The target was a bacterial flavin reductase-like domain-containing protein.

Target sequence: MMKIHNLPEAYAKVHLPSKVAMAVTVKPDGNFNLITLEWFMRTSIAPPMFAISIGHSRYSYDCLQDNRYFNLVFPGSTQKQLLTLAGSQSGRDVDKFSAGQVSSFPGKLKKLPILKDAVACFECEVLSQVKSGDHTIFVGEVKYSWSNDDEDLFFFPKKAD

Starting minibinder sequence: GYNIDKVFDYGGGDFFDEVKKLIKKYAKSQGIEITNPKQHIEVMNKVLNVVTTEDYEKLKKKDPELAKEILDWYKEYFPEDLQ

Predicted structure:
Amino acid sequence: MMKIHNLPEAYAKVHLPSKVAMAVTVKPDGNFNLITLEWFMRTSIAPPMFAISIGHSRYSYDCLQDNRYFNLVFPGSTQKQLLTLAGSQSGRDVDKFSAGQVSSFPGKLKKLPILKDAVACFECEVLSQVKSGDHTIFVGEVKYSWSNDDEDLFFFPKKAD
Amino acid sequence: GYNIDKVFDYGGGDFFDEVKKLIKKYAKSQGIEITNPKQHIEVMNKVLNVVTTEDYEKLKKKDPELAKEILDWYKEYFPEDLQ
């Protein structure tokens, strides 16, 4: 029966399965940061665009305000530990590419790394942003796309009974 | 000092809220004080891996409630690793 419920309990009904991604951003020193996010979406076909939602207290928010580029990375099945590392640490304190032993090469758009073990990577230039409460939605046009035939997509599955 | 609650850098979702709680509980259970990023990463890796290692039996003996909580969390997010 449909009933009124508090937001956390209602959301618990639908939070899984969930796609999960990572975003590569540029730090003020020119090195790169990596974050994990569930809050993203495809927003346009022509031109191709993705949006990512970043909280104002996150280091990656500051990075995106300073440098308007990100790579959206769809993880391979072997990147579980990297996903956990990327979201649990601040790029202020940790070089996540070194700590995660990330295998990558420079991308075509401002050299942002392409992660070799990912299933797909989209190099994006931010064209607009929209404040959404305690987050900002960064909307980026896809400039280059990459895919890897050898990897299977990782996602957060629904718990099996 | 080091504030574990303020260093997480993720874009939404329940996964990291749960991970943060488990990291804190595991550290307390093992008598570990997390005061820097290296300790934080070490404890996080233990939480992420304990279920699939020999250390799980040690955790079950010492803190069976936490062991079950970590196992249930692992089953929710990484069920294929338990096959």
């Amino acid at each position: 029966m449909m009933k009124i419920h508090n937001l956390p309990e209602a959301y618990a009904k639908v939070h899984l399965p969930s796609k999960v991604a990572m975003a590569v951003t540029v730090k003020p020193d020119g090195n790169f940061n990596l974050i994990t996010l569930e809050w993203f979406m495809r927003t346009s076909i022509a031109p191709p665009m993705f949006a990512i939602s970043i909280g104002h207290s996150r280091y990656s928010y500051d990075c995106l305000q300073d440098n308007r580029y990100f790579n959206l990375v769809f993880p391979g099945s072997t990147q579980k530990q990297l996903l956990t590392l990327a979201g649990s640490q601040s790029g202020r304190d940790v070089d996540k590419f070194s700590a995660g032993q990330v295998s990558s090469f420079p991308g075509k758009l401002k050299k942002l790394p392409i992660l070799k073990d990912a299933v797909a990577c989209f190099e994006c230039e931010v064209l607009s942003q929209v404040k959404s409460g305690d987050h900002t939605i960064f909307v980026g046009e896809v400039k280059y796309s990459w895919s890897n035939d050898d990897e299977d997509l990782f996602f957060f599955p629904k718990k099996a009974d | 000092g080091y504030n574990i609650d303020k260093v997480f850098d993720y874009g939404g979702g329940d996964f990291f809220d749960e991970v943060k709680k488990l990291i804190k509980k595991y550290a307390k259970s093992q008598g570990i004080e997390i005061t820097n990023p290296k300790q934080h990463i070490e404890v996080m890796n233990k939480v992420l891996n304990v279920v699939t290692t020999e250390d799980y039996e040690k955790l079950k003996k010492k803190d069976p409630e936490l062991a079950k909580e970590i196992l249930d969390w692992y089953k929710e997010y990484f069920p294929e690793d338990l096959q």

All structures and all changes in binding described here came from computation, not from experiment.

The first candidate carried G11E, in a binder loop where Gly11 formed only backbone hydrogen bonds, with target Thr36 and Trp39. Computed binding went up sharply, and this candidate became the running best. Glu11 lay against target Leu37, Trp39 and Ile54, formed a salt bridge with Arg58, and hydrogen-bonded to His135 and the Gly55 backbone, while its own backbone paired with Thr36 and Glu38. The gain probably came from filling a vacant site that offered a carboxylate both a positive charge and hydrogen-bond donors.

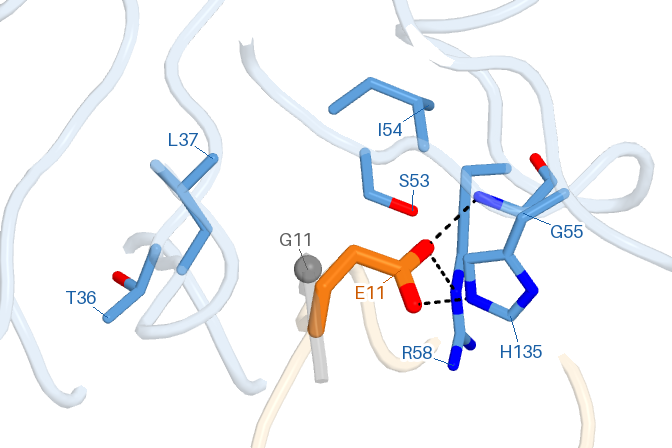
G11E is shown with target Thr36, Gly55, Arg58 and His135, with the old residue in gray, the new side chain in orange and target residues in blue. In every panel, a dashed line is a polar contact in that particular model; the description keeps to bonds found in a majority of the models.

D9E lengthened an acidic side chain in the same loop. Asp9 had touched target Ile35, hydrogen-bonded to Asn33, formed a salt bridge with Lys96 and paired with the backbones of Thr36 and Gly87. The calculation strongly favored the substitution, which joined G11E in the running best. Glu9 kept the bond to target Gly87 but now rested against Arg58, Tyr59 and Ser90, hydrogen-bonding to Ser90 and the Tyr59 backbone. The extra methylene apparently brought better-placed partners within reach.

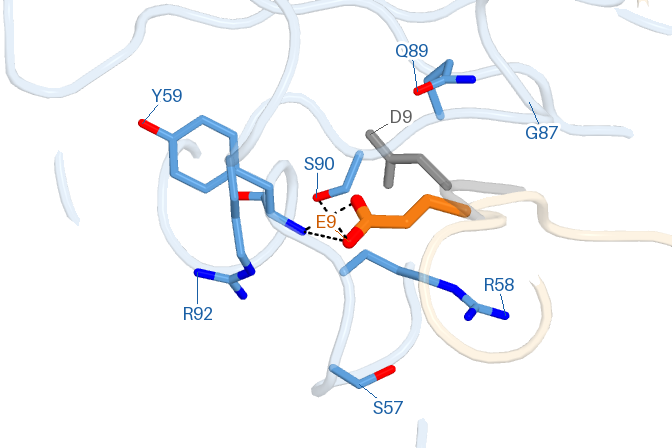
D9E is shown with target Arg58, Tyr59, Gly87 and Ser90.

G13R replaced a loop glycine whose backbone hydrogen-bonded to target Glu38. Computed binding went down, and Gly13 was retained. Despite their opposite charges, Arg13 only grazed target Glu38, and the backbone bond was gone. The loop may have needed the flexibility of glycine to make that bond.

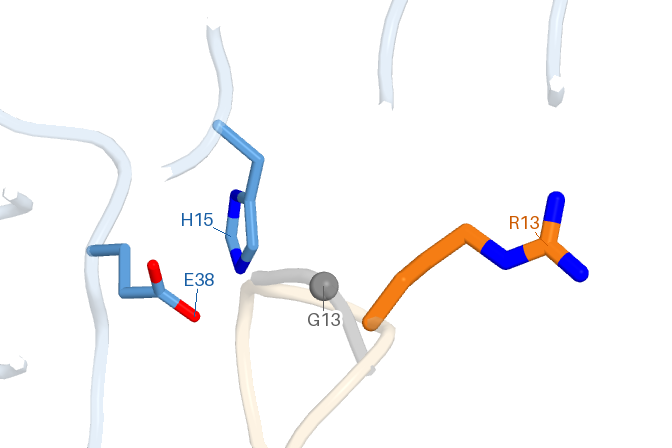
G13R is shown with target His15 and Glu38.

In the binder's first helix, F16V replaced a ring that lay against target Thr36, Thr84, Gly87 and Ser88. This candidate was strongly disfavored by the calculation and was set aside. Val16 reached only target Gly87, and binder Glu9 lost its hydrogen bond to target Ser90. A short, beta-branched side chain probably covered too little of this surface, and valine also tends to suit helices poorly.

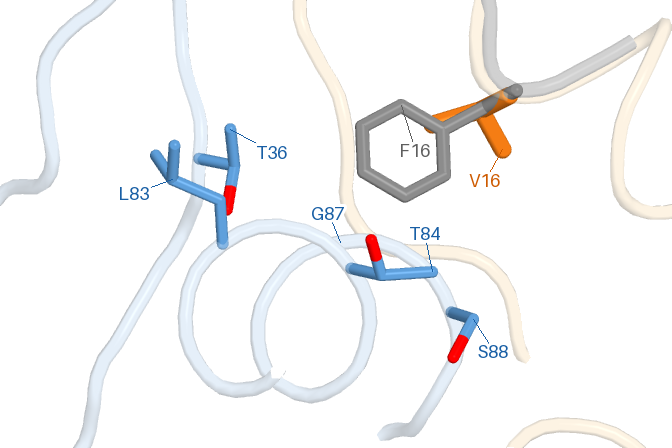
F16V appears beside target Thr36, Thr84, Gly87 and Ser88.

E11Q exchanged a carboxylate for an amide of similar size where Glu11 engaged target Arg58, His135, Gly55 and their neighbors. Computed binding fell steeply, so the glutamate stayed. Gln11 made only a glancing contact with target Arg58, and the rest of the network at this position disappeared. Length alone therefore seemed insufficient, with the negative charge likely needed to hold the side chain in the site.

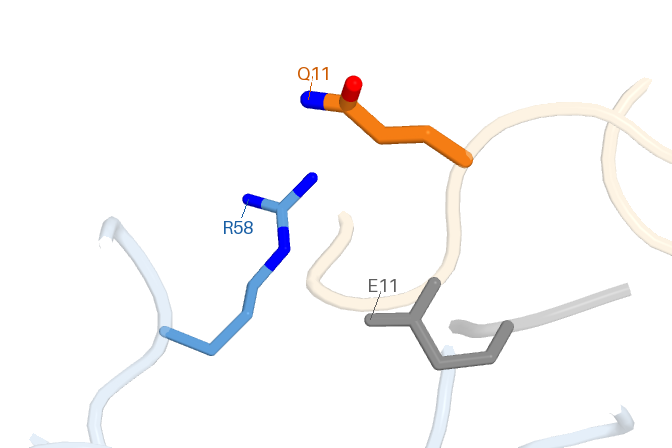
E11Q is shown near target Arg58, with the old binder superimposed on the new pose.

F16Y added a hydroxyl to the binder ring that contacted target Thr36, Thr84, Gly87 and Ser88. The result was a large drop in computed binding, and Phe16 was kept. Tyr16 gained hydrogen bonds to target Thr36 and the Leu83 backbone but, like valine, lost contact with Ser88. The new bonds may not have repaid the cost of stripping water from the hydroxyl and shifting the ring.

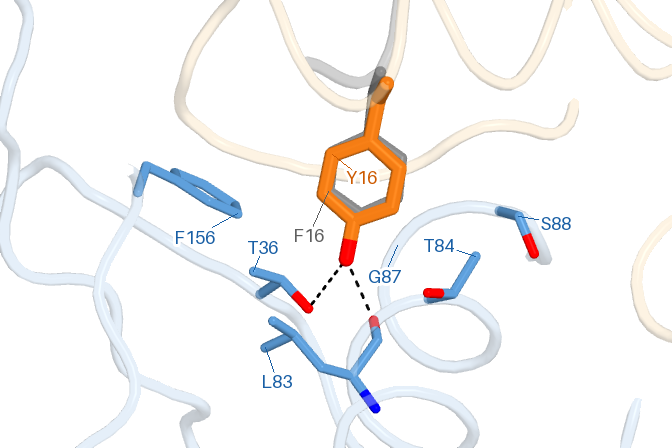
F16Y is shown with target Thr36, Leu83, Thr84 and Ser88.

The next candidate, E9V, altered the loop glutamate that lay along target Arg58 and hydrogen-bonded to Ser90 and the Tyr59 backbone. It was heavily disfavored by the calculation and was not carried forward. Val9 touched target Ile35, Arg58, Gly87, Gln89 and Ser90, but its side chain could form no hydrogen bonds. Backbone bonds from binder Val7, Tyr10 and Glu11 to target Ser90, Arg58 and Thr36, respectively, also vanished, suggesting that Glu9 helped to position the whole loop.

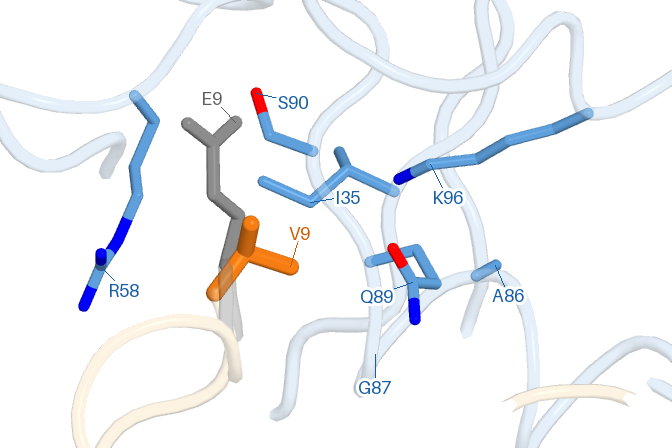
E9V appears among target Ile35, Arg58, Gly87 and Ser90.

L48R placed a positive charge in the binder's second helix, where Leu48 rested against target Gln81 and Thr84. Computed binding decreased, leaving the running best unchanged. Arg48 still met target Gln81, but neither it nor binder Phe15 contacted target Thr84. The long, charged side chain was probably a poor fit for this uncharged patch next to target Lys80.

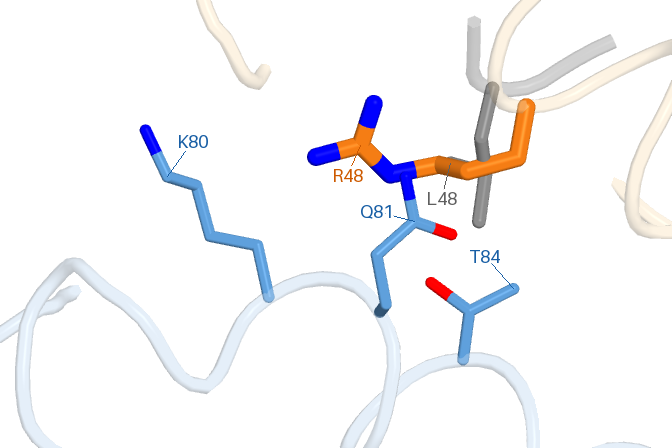
L48R is shown with target Lys80, Gln81 and Thr84.

E11D and G13S were introduced together. Glu11 had occupied the site formed around target Gly55, Arg58 and His135, and the Gly13 backbone had bonded to target Glu38. The calculation disfavored the pair, and neither was kept. Asp11 preserved only the salt bridge with target Arg58, while Ser13 merely brushed target Glu38 and Phe156. Aspartate plausibly supplied the charge without the reach, although the effects of the two substitutions could not be separated.

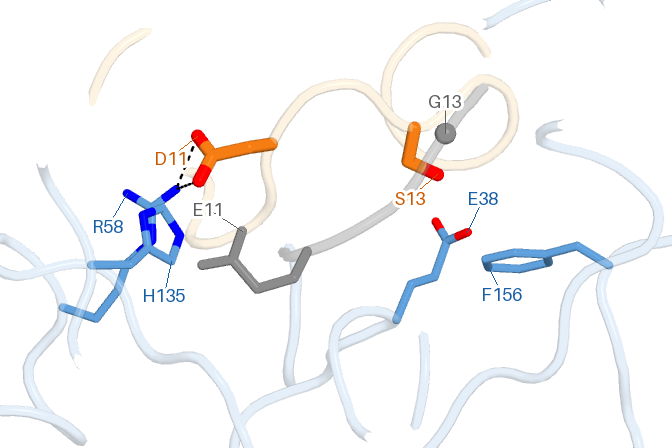
E11D and G13S are shown with target Glu38, Arg58, His135 and Phe156, with the old binder superimposed on the new pose.

In the second helix, H40E replaced a histidine that both leaned on target Gln89 and hydrogen-bonded to it. Computed binding went down, and His40 remained. Glu40 kept a hydrogen bond to that glutamine but lost the close packing, and binder Val7 and Glu9 lost their bonds to target Ser90. The flat imidazole ring may have provided a fit that a hydrogen bond alone could not replace.

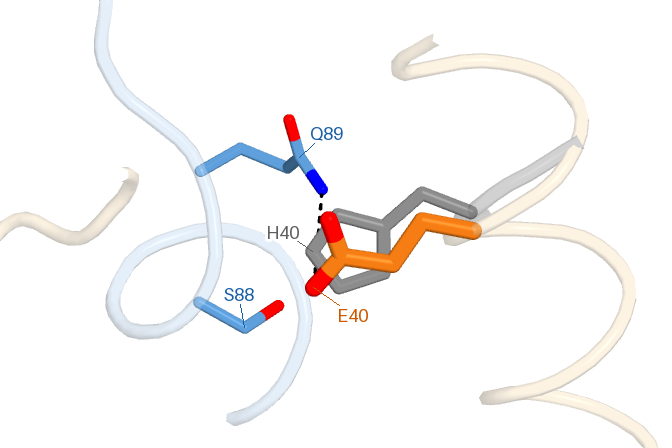
H40E appears beside target Ser88 and Gln89.

F8V shortened the loop residue that sat against target Ser88. Predicted binding dropped sharply, and the candidate was discarded. Val8 contacted target Arg58 instead, and its binder neighbors Val7 and Glu9 no longer hydrogen-bonded to target Ser90. The phenyl ring probably steadied this stretch of loop, giving it more importance than its modest contact implied.

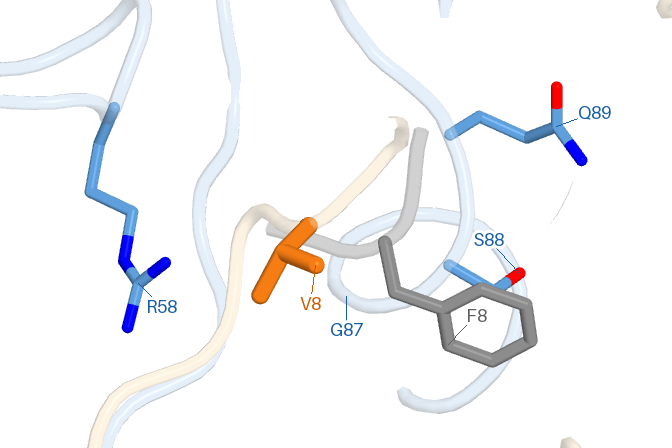
F8V is shown with target Arg58, Gly87, Ser88 and Gln89.

Another candidate combined V7L and Y10N in the loop. Val7 had paired with the backbone of target Ser90, while Tyr10 had touched target Thr36, Glu38 and Gly87 and hydrogen-bonded to Glu38 and, through its backbone, Arg58. The combination was strongly disfavored by the calculation and was dropped. Leu7 kept its backbone pairing. Asn10 kept the bond to target Arg58 and gained one to the Gly87 backbone, but lost Thr36 and Glu38. These changes pointed toward loss of the tyrosine as the cause, though neither substitution was tested alone.

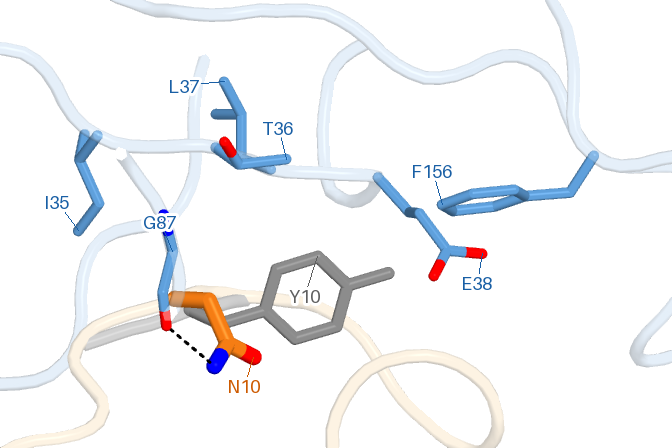
Y10N is shown with target Thr36, Glu38 and Gly87.

G12F put an aromatic ring on a loop glycine that only skimmed target Glu38 and Trp39. Computed binding went down by a wide margin, so Gly12 stayed. Phe12 found no stable partner, binder Glu11 lost its packing against target Arg58, and binder Gly13 lost its bond to target Glu38. The bulky residue likely distorted a loop conformation that glycine allowed.

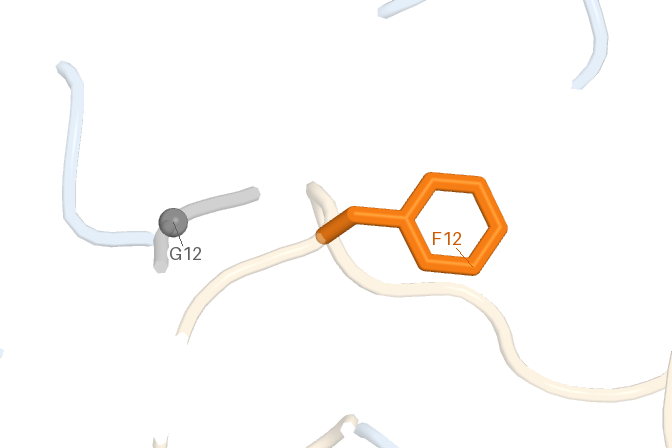
G12F is shown with the old binder superimposed on the new pose and no target residue near enough to draw.

F16L placed an aliphatic side chain where Phe16 met target Thr36, Thr84, Gly87 and Ser88. Computed binding was essentially unchanged, and the running best kept phenylalanine. Leu16 touched only target Gly87 and Ser88, so neither aromaticity nor the two threonine contacts appeared essential. Nonpolar contact extending to target Ser88, which valine and tyrosine both lacked, may have mattered more.

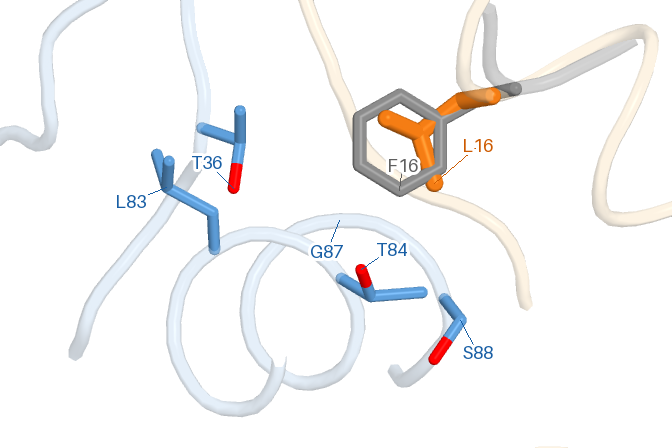
F16L appears beside target Thr36, Thr84, Gly87 and Ser88.

L48Q and E76Q introduced glutamines into the second and fourth helices. Leu48 had lain against target Gln81 and Thr84, whereas Glu76 had made only marginal contact with target Pro157 and Lys159. Computed binding went up, and both substitutions entered the running best. Gln48 preserved the contacts of leucine and added hydrogen bonds to target Thr84 and the Lys80 backbone. Gln76 rested against target Lys159 and hydrogen-bonded to the backbones of Pro157, Lys158 and Ala160. Unlike the side chains they replaced, amides can donate hydrogen bonds to backbone carbonyls, which could explain the gain, but the share of each position remained unknown.

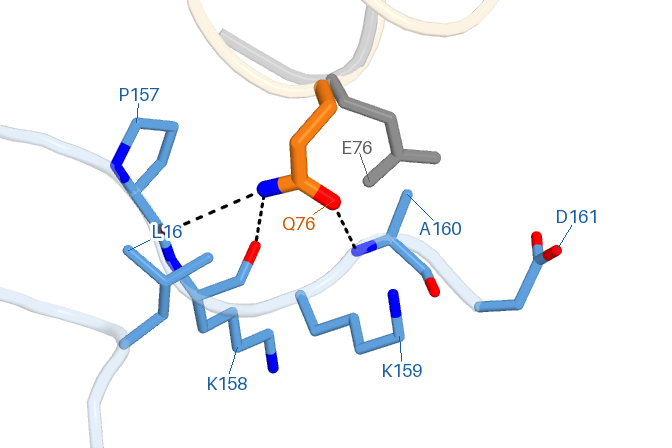
E76Q is shown with target Pro157, Lys158, Lys159 and Ala160.

F15A removed a first-helix ring that spanned target Thr84 and Phe156. The calculation disfavored this candidate, and Phe15 was retained. Ala15 still touched target Phe156 but no longer reached Thr84, and binder Glu9 lost its hydrogen bond to target Ser90 and a salt bridge with Arg92. A methyl group was presumably too small to bridge the two surfaces.

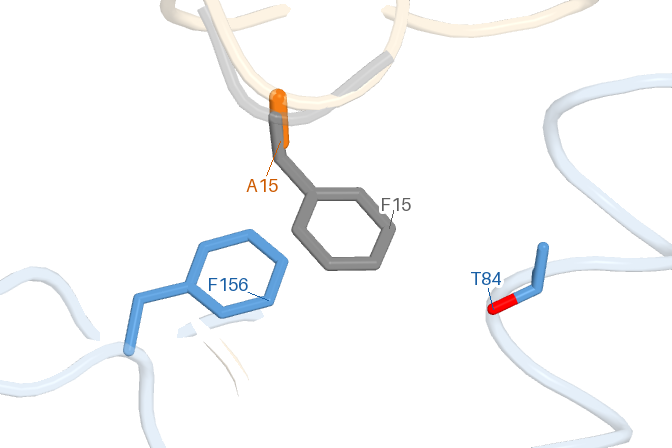
F15A is shown with target Thr84 and Phe156.

The best design overall carried D9E, G11E, L48Q and E76Q. Its computed binding was far above that of the starting design, and its interface was predicted with confidence.

Final minibinder sequence: GYNIDKVFEYEGGDFFDEVKKLIKKYAKSQGIEITNPKQHIEVMNKVQNVVTTEDYEKLKKKDPELAKEILDWYKQYFPEDLQ

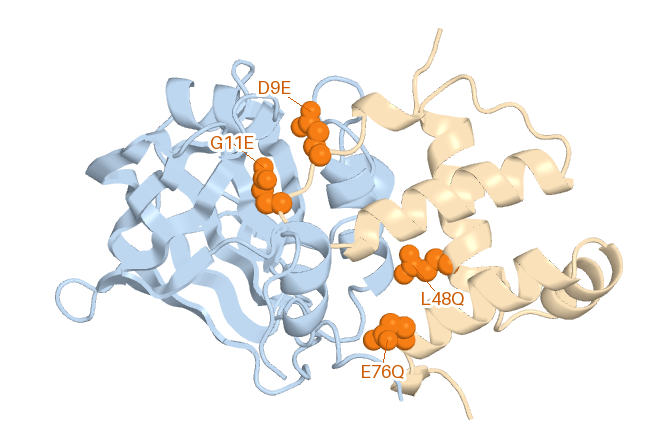
The whole final complex is shown with the target in pale blue, the binder in pale orange and the side chains that differ from the start as orange spheres.

Taken together, the predictions favored a binder loop anchored by two glutamates: Glu11 reaching target Gly55, Arg58 and His135, and Glu9 reaching target Tyr59, Ser90 and Arg92. Both the length and the carboxylate of these side chains seemed to matter. Around them, the calculation preferred phenylalanine at binder position 8 and glycine at 12 and 13, and probably tyrosine at 10. In the helices it favored a large hydrophobic residue at 15, phenylalanine or leucine at 16, histidine over glutamate at 40, and glutamines at 48 and 76, tested only as a pair, within reach of the target backbone.

The changes to avoid, according to the predictions, were shortening or neutralizing either anchoring glutamate, adding bulk at the loop glycines, trimming binder positions 8, 15 or 16 to small side chains, and placing tyrosine at 16 or arginine at 48.